Q: The target is a bacterial DUF433 domain-containing protein: MKVLHKTKHPYIVKVEGVCGGKPVVSGTRIPVWIIAGWLKQGYAPEQIKNEIYPTLSLAEIYHALSFYYENQEEIEQDIRYNNPSEEELARRARRWKKLSSLRSIDHEKGLP

The starting antibody Fv, numbered sequentially along each chain, is: VH: QITLKESGPTLVKPTQTLTLTCTFSGFDLILLGMMVSWIRQPPGKALEWLASIDFNDGKYYNPSLKSRLTVTKDTSKNQVVLTMTNMDPVDTATYYCARFDLSKFDYWGQGTLVTVSS VL: DIQMTQSPSSLSTSVGDRVTITCRASQDIEDELAWYQQKPGKAPKLLIYDADKLQSGVASRFSGSGSGTDFTFTISSLQPEDVATYFCQQSDTWPFTFGQGTKLEIK

Folding the sequences together gives this model.
Amino acid sequence: MKVLHKTKHPYIVKVEGVCGGKPVVSGTRIPVWIIAGWLKQGYAPEQIKNEIYPTLSLAEIYHALSFYYENQEEIEQDIRYNNPSEEELARRARRWKKLSSLRSIDHEKGLP
Amino acid sequence: QITLKESGPTLVKPTQTLTLTCTFSGFDLILLGMMVSWIRQPPGKALEWLASIDFNDGKYYNPSLKSRLTVTKDTSKNQVVLTMTNMDPVDTATYYCARFDLSKFDYWGQGTLVTVSS
Amino acid sequence: DIQMTQSPSSLSTSVGDRVTITCRASQDIEDELAWYQQKPGKAPKLLIYDADKLQSGVASRFSGSGSGTDFTFTISSLQPEDVATYFCQQSDTWPFTFGQGTKLEIK
């Protein structure tokens, strides 16, 4: 059983073996640092939900950003350590937009 | 270091359902454009993509096999599971789990040979 | 589905020779093309992605070129450890498809 550490933010936890024990959205493997990374690329919270992580609620995203602003030095260090440059994140966004626009996602079966 | 490993039965009888599990480590499935995929290779034949599951739980299936395939992930364990129904001897192949990153399958499991026979 | 056709299907040549393998897509796939090496009983190994980009940790004697429908894979100077089957793969359109492979042998 993985050890779960709660934070002052209800939706933000640290779980042993998940993203190196870094703060994540509870019940997911999505770390605060990647949500903050998308914000720094100019994505609004609504765009992060609608275009990148549609399974997250806006509440979860805003709690992750609140955690980021309360812990900026820690999260900025996590961003630098994982080294997704601003250019690399932008490249991924452009490529994924192309891939997803060419293929409708069929959560049941099949391709568009 | 990034690893993927396939596990499941190596012998299946015709008409049975195959269930394979991919356990991966050294990365989390969180990046835009990253997927975990299942690919098979019949002996001496070309590779055939079967299914993928992406960072947002999007699921993609080869249309030629879509009625027989289901891919899921276990969010707690870095595992991806493939289920393939109604197995036939022509489905005998090595089954690979591989990571897809935007345009490339950059990391592959060692593969598991699944033989379908009476 | 996009058909990926490789040429030649097999090739026998000498250590130190330049090797060229081609891959043709049945429709324009821009630069969404990868090359893999596979040795008997082993998983494929990625060599080239996005038509011409060398994967990290891969020897510089391997290269790729092309765009659209016609792609070329080159080994500048064949080494004994390069005996394998090589195949291309497109990622432009679902389903992802692979070439049938080119078996490379040393004389």

A: All structures and effects on binding discussed here are computed predictions, not measurements.

Q: With H: and L: marking the antibody's heavy and light chains, and target residues unprefixed, what does L:Glu32 to Tyr in CDR-L1 do?

A: It is predicted to be neutral. Glutamate forms salt bridges with Arg95 and Lys98, while tyrosine rests against both, so packing may compensate for the lost charge pairing. The starting design remains the current lead.

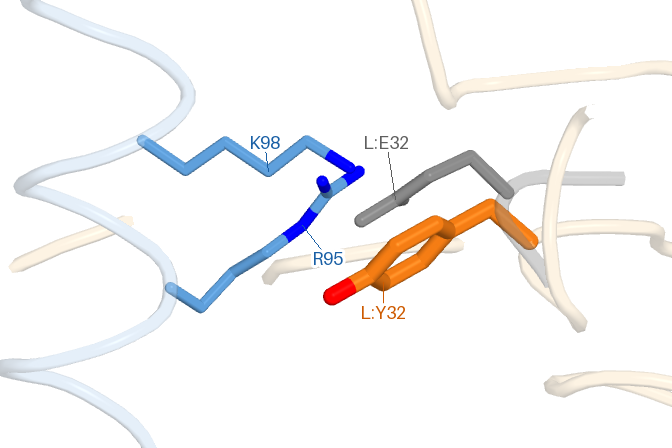
L:Glu32 to Tyr beside Arg95 and Lys98, with the old side chain gray, the new one orange and target residues blue. Each close-up shows one of several predicted models, with close polar atoms joined by dashes; some don't hold up in repeat predictions, and the text doesn't count them.

Q: What about H:Leu32 to Ile in CDR-H1?

A: Affinity is expected to stay about the same. Both isomers nestle among Trp38, Ile52, Arg92, Ala93 and Trp96 and keep a backbone hydrogen bond to Arg92. This largely hydrophobic pocket seems to accept either branching pattern.

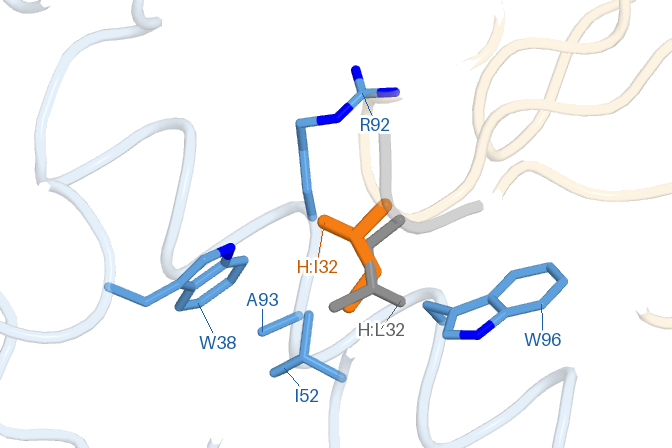
H:Leu32 to Ile among target Trp38, Ile52, Arg92, Ala93 and Trp96.

Q: And H:Asn56 to Trp in CDR-H2?

A: That is a predicted loss. Asparagine hydrogen-bonds to the Ile52 backbone and lies against Pro54. The variant cannot be placed reliably, so a poor fit for the bulky indole is only an inference.

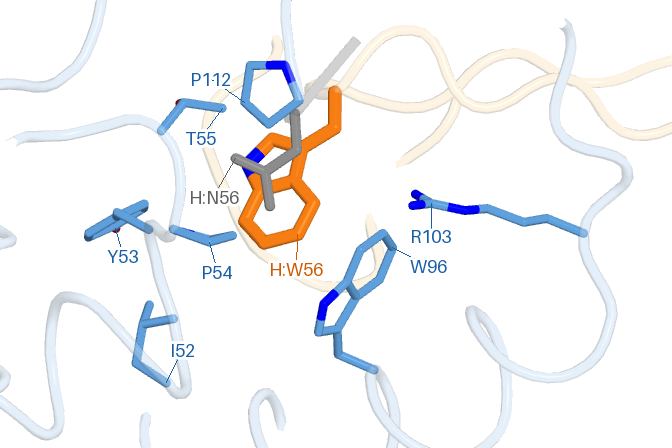
H:Asn56 to Trp with target residues including Ile52, Tyr53 and Pro54.

Q: How does H:Asp57 to Leu in CDR-H2 fare alongside L:Thr93 to Gln and L:Phe96 to Trp in CDR-L3?

A: The combination is predicted to be neutral. None of the original residues holds a steady contact. The new leucine meets Gly110, while glutamine and tryptophan only graze Leu102 and Leu99. Elsewhere, H:Ser103 gains a hydrogen bond to Arg95 and H:Met35 leaves Trp96, perhaps an even trade.

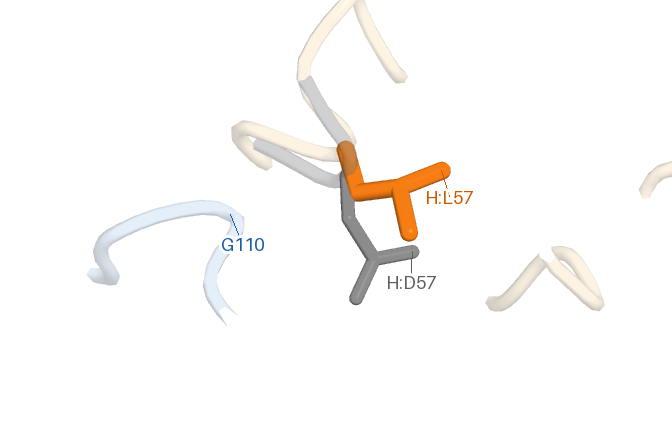
H:Asp57 to Leu beside target Gly110.

Q: What comes of H:Leu102 to Gln in CDR-H3 with L:Asp92 to Arg in CDR-L3?

A: No real difference is predicted. Glutamine keeps leucine's packing against Arg92 and Arg95 and adds a hydrogen bond to Glu88. Arginine replaces a salt bridge to Lys98 with two positive charges close together. These effects may cancel.

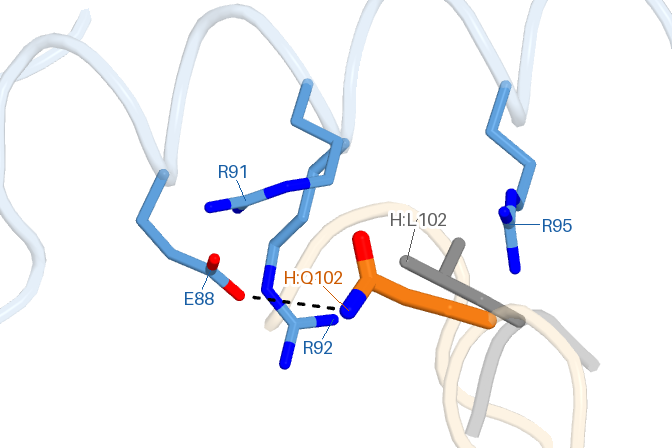
H:Leu102 to Gln with target Glu88, Arg91, Arg92 and Arg95.

Q: And H:Leu102 to Glu alone?

A: This too is predicted to be neutral. Glutamate forms salt bridges with Arg91, Arg92 and Arg95, but also approaches the negative Glu88. That repulsion, plus the cost of stripping water from a charge, could offset the attraction.

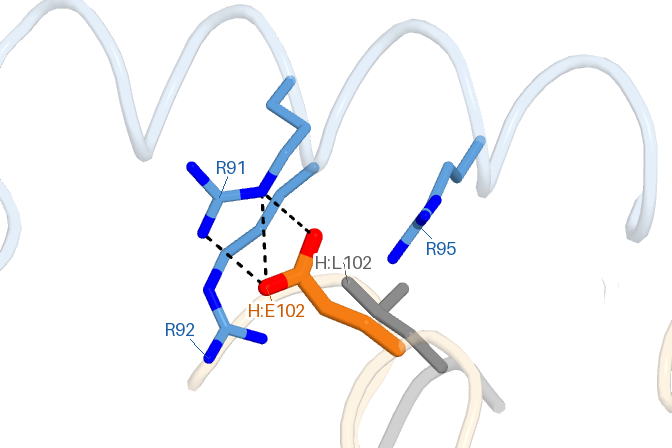
H:Leu102 to Glu with target Arg91, Arg92 and Arg95.

Q: What does H:Asp57 to Arg do?

A: Predicted affinity holds level. Arginine reaches Thr55 where aspartate has no steady partner, and L:Asp50 picks up a salt bridge to Arg91. Tolerance of a charge reversal suggests this CDR-H2 position is peripheral.

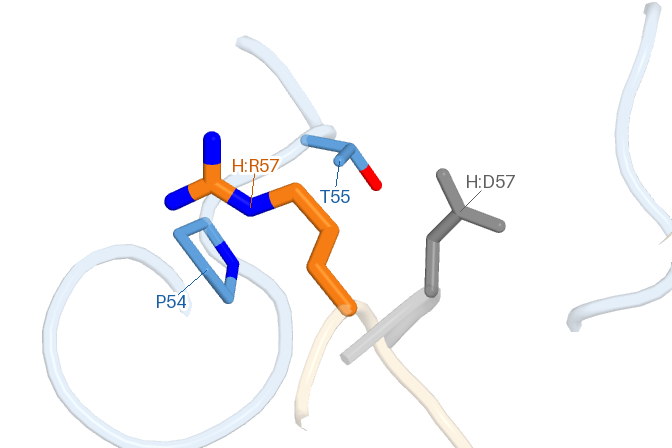
H:Asp57 to Arg near target Pro54 and Thr55.

Q: How about H:Ile30 to Glu in CDR-H1 with H:Ser103 to Asp in CDR-H3?

A: The pair is expected to reduce affinity. In the current lead, isoleucine sits against Pro31 and Ile34, and serine just brushes Arg95. The variant has no dependable modelled arrangement. A charge on that nonpolar patch is plausibly costly, but the two changes are not separated.

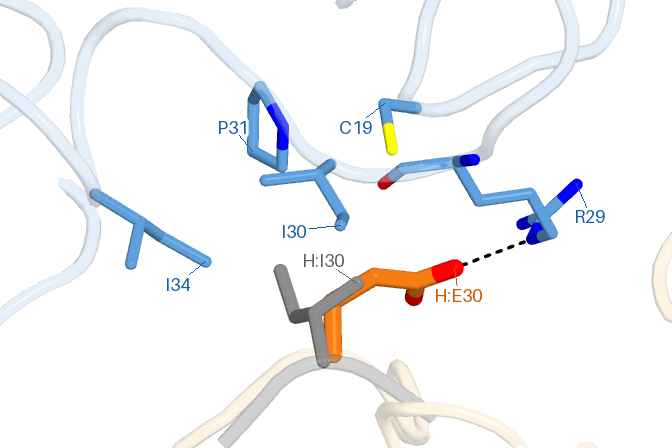
H:Ile30 to Glu with target Cys19, Arg29, Ile30, Pro31 and Ile34.

Q: What happens with L:Asp31 to Pro in CDR-L1?

A: The prediction is neutral. Neither residue engages the target consistently, and the loop apparently tolerates proline's restricted backbone.

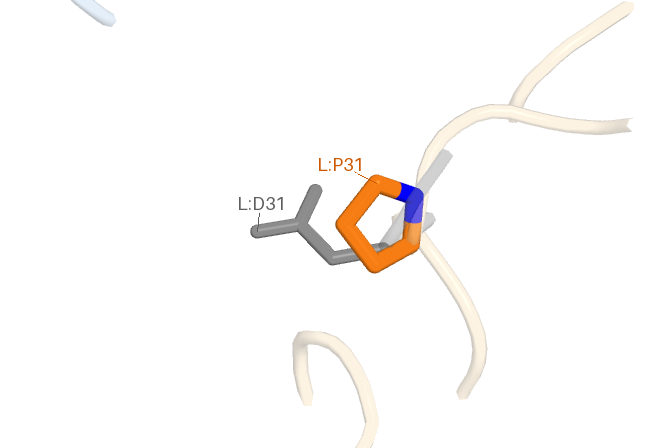
L:Asp31 to Pro, with the old binder laid onto the new pose and no target residue close enough to draw.

Q: And H:Tyr60 to Lys in CDR-H2 with L:Asp50 to Lys in CDR-L2?

A: Together they are expected to leave affinity much as it is. The heavy-chain lysine exchanges tyrosine's contact with Ile105 for packing against Arg103 and a salt bridge to Asp106, possibly of similar worth. The light-chain position has no steady contact either way.

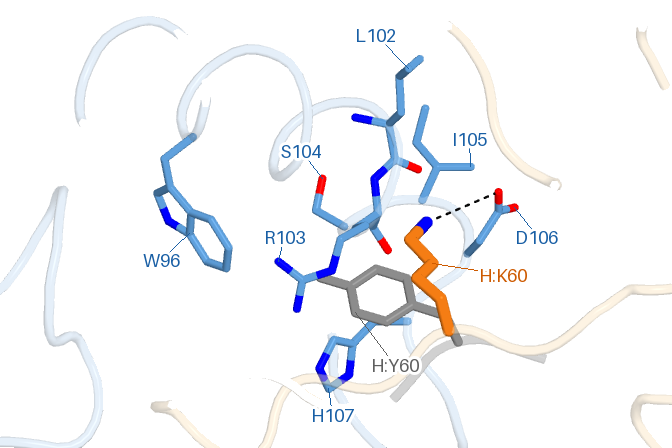
H:Tyr60 to Lys with target residues including Arg103, Ile105 and Asp106.

Q: What if L:Glu32 to Tyr is paired with L:Trp94 to Leu in CDR-L3?

A: That variant is predicted to be neutral. Tyrosine stays against Arg95 but gives up the salt bridges, and leucine touches Leu102 where tryptophan touches Arg103. New packing elsewhere, including H:Phe100 against Leu99, may make up the difference.

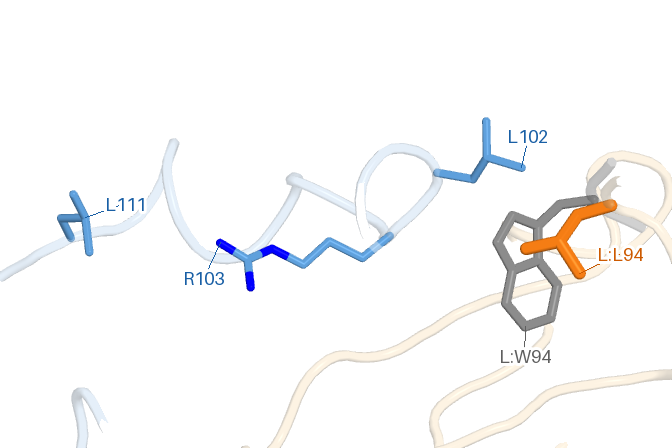
L:Trp94 to Leu with target Leu102, Arg103 and Leu111.

Q: How does H:Leu32 to Tyr fare?

A: It is predicted to be deleterious, and the resulting structure is too uncertain to read contacts from. Since the pocket lined by Trp38, Ile52 and Trp96 takes leucine or isoleucine, tyrosine is probably too large or too polar.

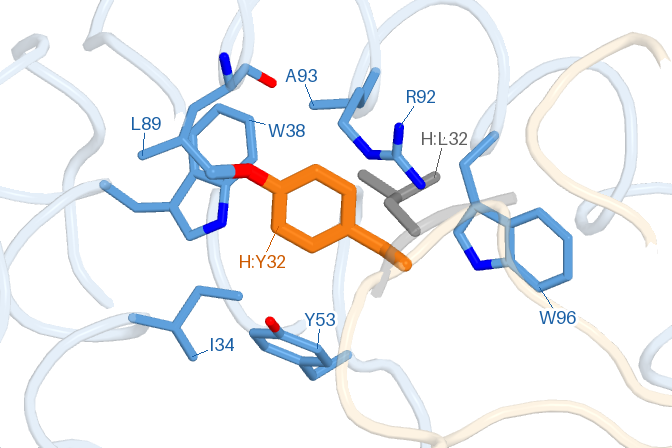
H:Leu32 to Tyr with target residues including Trp38, Arg92, Ala93 and Trp96.

Q: What about H:Ile30 to Leu, H:Leu31 to Glu and L:Trp94 to Tyr together?

A: They give a predicted loss. The original isoleucine contacts Pro31 and Ile34, its CDR-H1 neighbor contacts Arg92, and the tryptophan contacts Arg103. Without a trustworthy pose for the variant, the contacts cannot show which change is responsible.

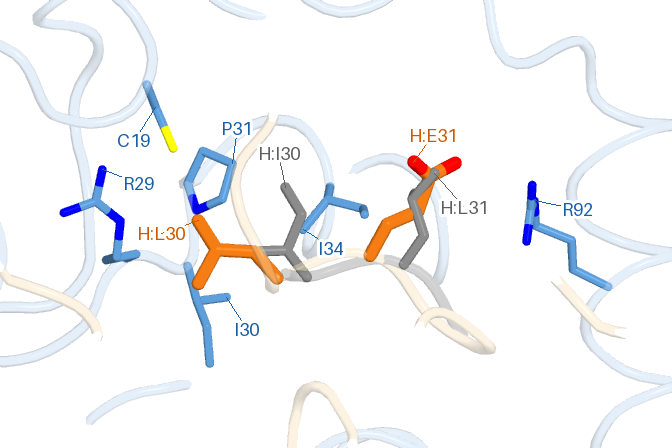
H:Ile30 to Leu and H:Leu31 to Glu, laid onto the earlier design's pose, with target residues including Pro31, Ile34 and Arg92.

Q: And H:Leu31 to Gln alone?

A: This is expected to enhance affinity, and the variant becomes the current lead. Leucine packs against Arg92, whereas glutamine only skims Trp33, Ile34 and Arg92, which hardly explains the gain. However, H:Asp28 adds a hydrogen bond to the Cys19 backbone and H:Thr75 meets Arg29, so the polar residue may let the loop settle better.

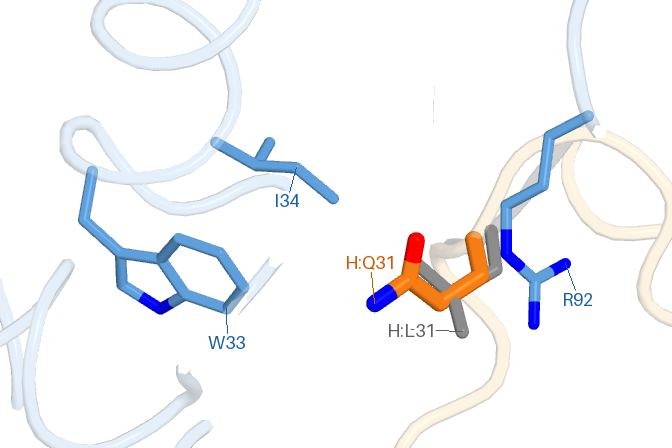
H:Leu31 to Gln with target Trp33, Ile34 and Arg92.

Q: What follows from H:Phe55 to His in CDR-H2 with H:Ser103 to Asp?

A: The pair is predicted to be beneficial, and both changes join the current lead. Phenylalanine lies against Tyr53 and Trp96. Histidine keeps the Tyr53 contact and hydrogen-bonds to the Ile52 backbone, which a phenyl ring cannot do. Aspartate, like serine, makes only glancing contact with Arg95, though its charge may suit the basic surroundings. Neither earns sole credit, but the result makes H:Ile30 to Glu the likelier culprit in the earlier pairing with this aspartate.

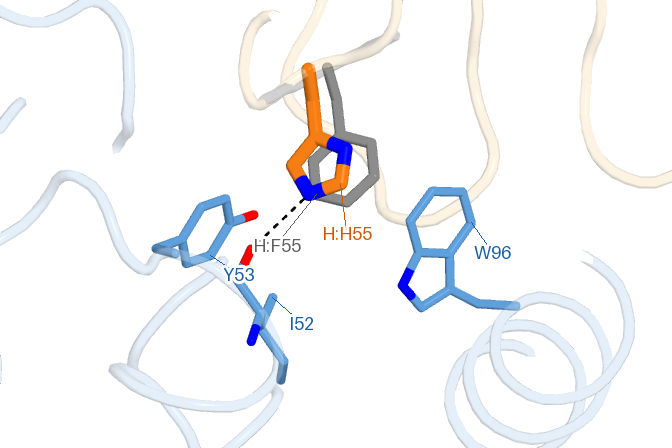
H:Phe55 to His with target Ile52, Tyr53 and Trp96.

Q: How do H:Tyr60 to Trp, H:Tyr61 to Asp and L:Trp94 to Gln fare?

A: They are expected to reduce affinity, so the current lead stands. The new tryptophan extends tyrosine's Arg103 contact to Trp96, Leu99 and Leu102. Beside it in CDR-H2, aspartate trades packing against Lys109 for a backbone hydrogen bond to Ser104, while the light-chain glutamine loosens contact with Leu102. Hydrogen bonds to Lys109 and Arg95 disappear elsewhere, and H:Lys104 approaches the like-charged Arg91. These costs may outweigh the added packing.

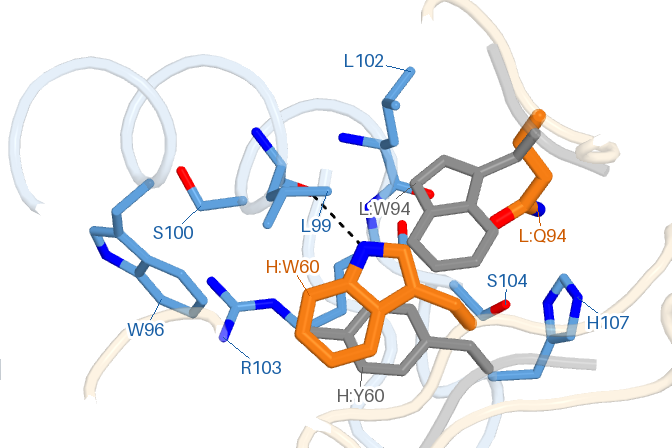
H:Tyr60 to Trp and L:Trp94 to Gln with target residues including Trp96, Leu99, Leu102, Arg103 and Ser104.

Q: What about H:Gly33 to Trp in CDR-H1 with H:Asp103 to Trp?

A: That is a large predicted loss. Glycine lightly touches Arg92 and Trp96, and aspartate lightly touches Arg95. No reliable complex emerges for the variant. Two indoles may crowd this target helix, and removing a negative charge may add to the cost.

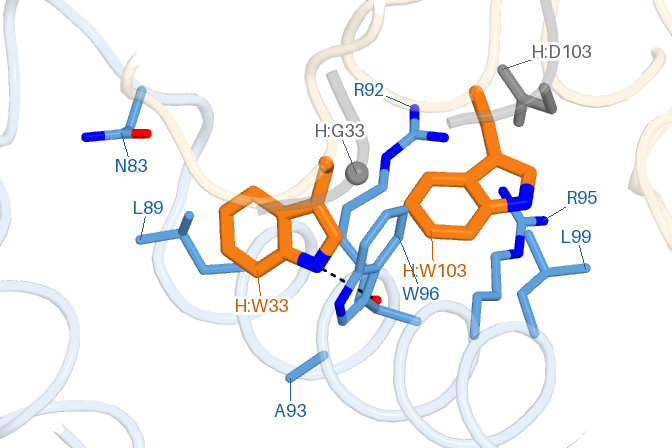
H:Gly33 to Trp and H:Asp103 to Trp with target residues including Arg92, Arg95, Trp96 and Leu99.

Q: And H:Asp28 to Glu and H:Gly33 to Leu in CDR-H1, with H:Leu102 to Asn?

A: This is a predicted gain, and all three enter the current lead. Glutamate preserves aspartate's hydrogen bond to the Cys19 backbone and its salt bridge to Arg29. Leucine packs against Arg95, Trp96 and Leu99, plausibly filling space that glycine leaves empty. Asparagine gives up packing against Arg95 but keeps the backbone hydrogen bond to it and the Arg92 contact. Elsewhere, L:Asp31 and L:Glu32 gain salt bridges to Arg91, while framework hydrogen bonds to Arg29 and Lys109 are lost. No single change can be credited.

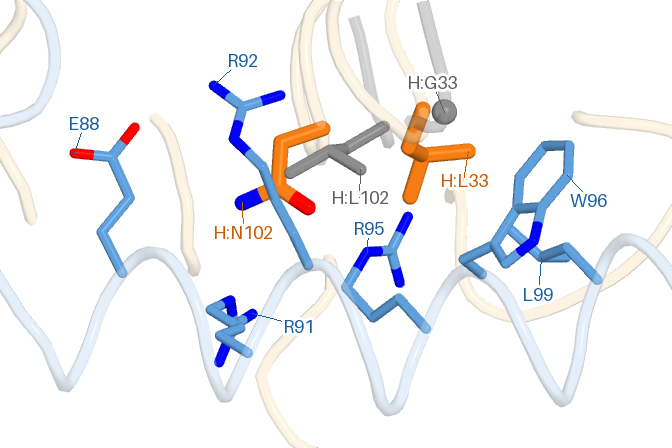
H:Leu102 to Asn and H:Gly33 to Leu with target Glu88, Arg91, Arg92, Arg95, Trp96 and Leu99.

Q: Which design comes out best overall?

A: That variant, with a large predicted gain over the start and a confidently modelled interface. It carries H:Glu28, H:Gln31, H:Leu33, H:His55, H:Asn102 and H:Asp103: VH: QITLKESGPTLVKPTQTLTLTCTFSGFELIQLLMMVSWIRQPPGKALEWLASIDHNDGKYYNPSLKSRLTVTKDTSKNQVVLTMTNMDPVDTATYYCARFDNDKFDYWGQGTLVTVSS VL: DIQMTQSPSSLSTSVGDRVTITCRASQDIEDELAWYQQKPGKAPKLLIYDADKLQSGVASRFSGSGSGTDFTFTISSLQPEDVATYFCQQSDTWPFTFGQGTKLEIK

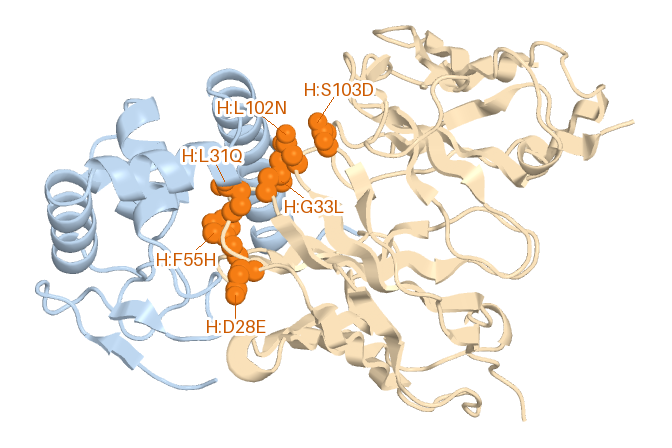
The final complex, with the target pale blue, the binder pale orange and side chains that differ from the start as orange spheres.

Q: What does this target want from a binder?

A: The predictions favor an aliphatic core in CDR-H1: H:Ile30 against Pro31 and Ile34, H:Leu32 or isoleucine in the pocket of Trp38, Ile52 and Trp96, and H:Leu33 against Trp96 and Leu99. Beside it they favor polar residues. H:Gln31 is the only change predicted to be beneficial in isolation, and H:His55 and H:Asn56 hydrogen-bond to the Ile52 backbone.

The favored rim is acidic. H:Glu28 pairs with Arg29, H:Asp101 with Arg92, H:Asp103 and light-chain acids with Arg91, L:Glu32 with Arg95, and L:Asp92 with Lys98. Still, adding or removing salt bridges is often predicted to be neutral, and more contacts need not mean higher predicted affinity.

The predictions argue against large aromatics in place of H:Leu32 or H:Asn56. Less certainly, because the changes come in groups, they also disfavor replacing H:Ile30 or putting tryptophan at heavy-chain positions 33, 60 and 103.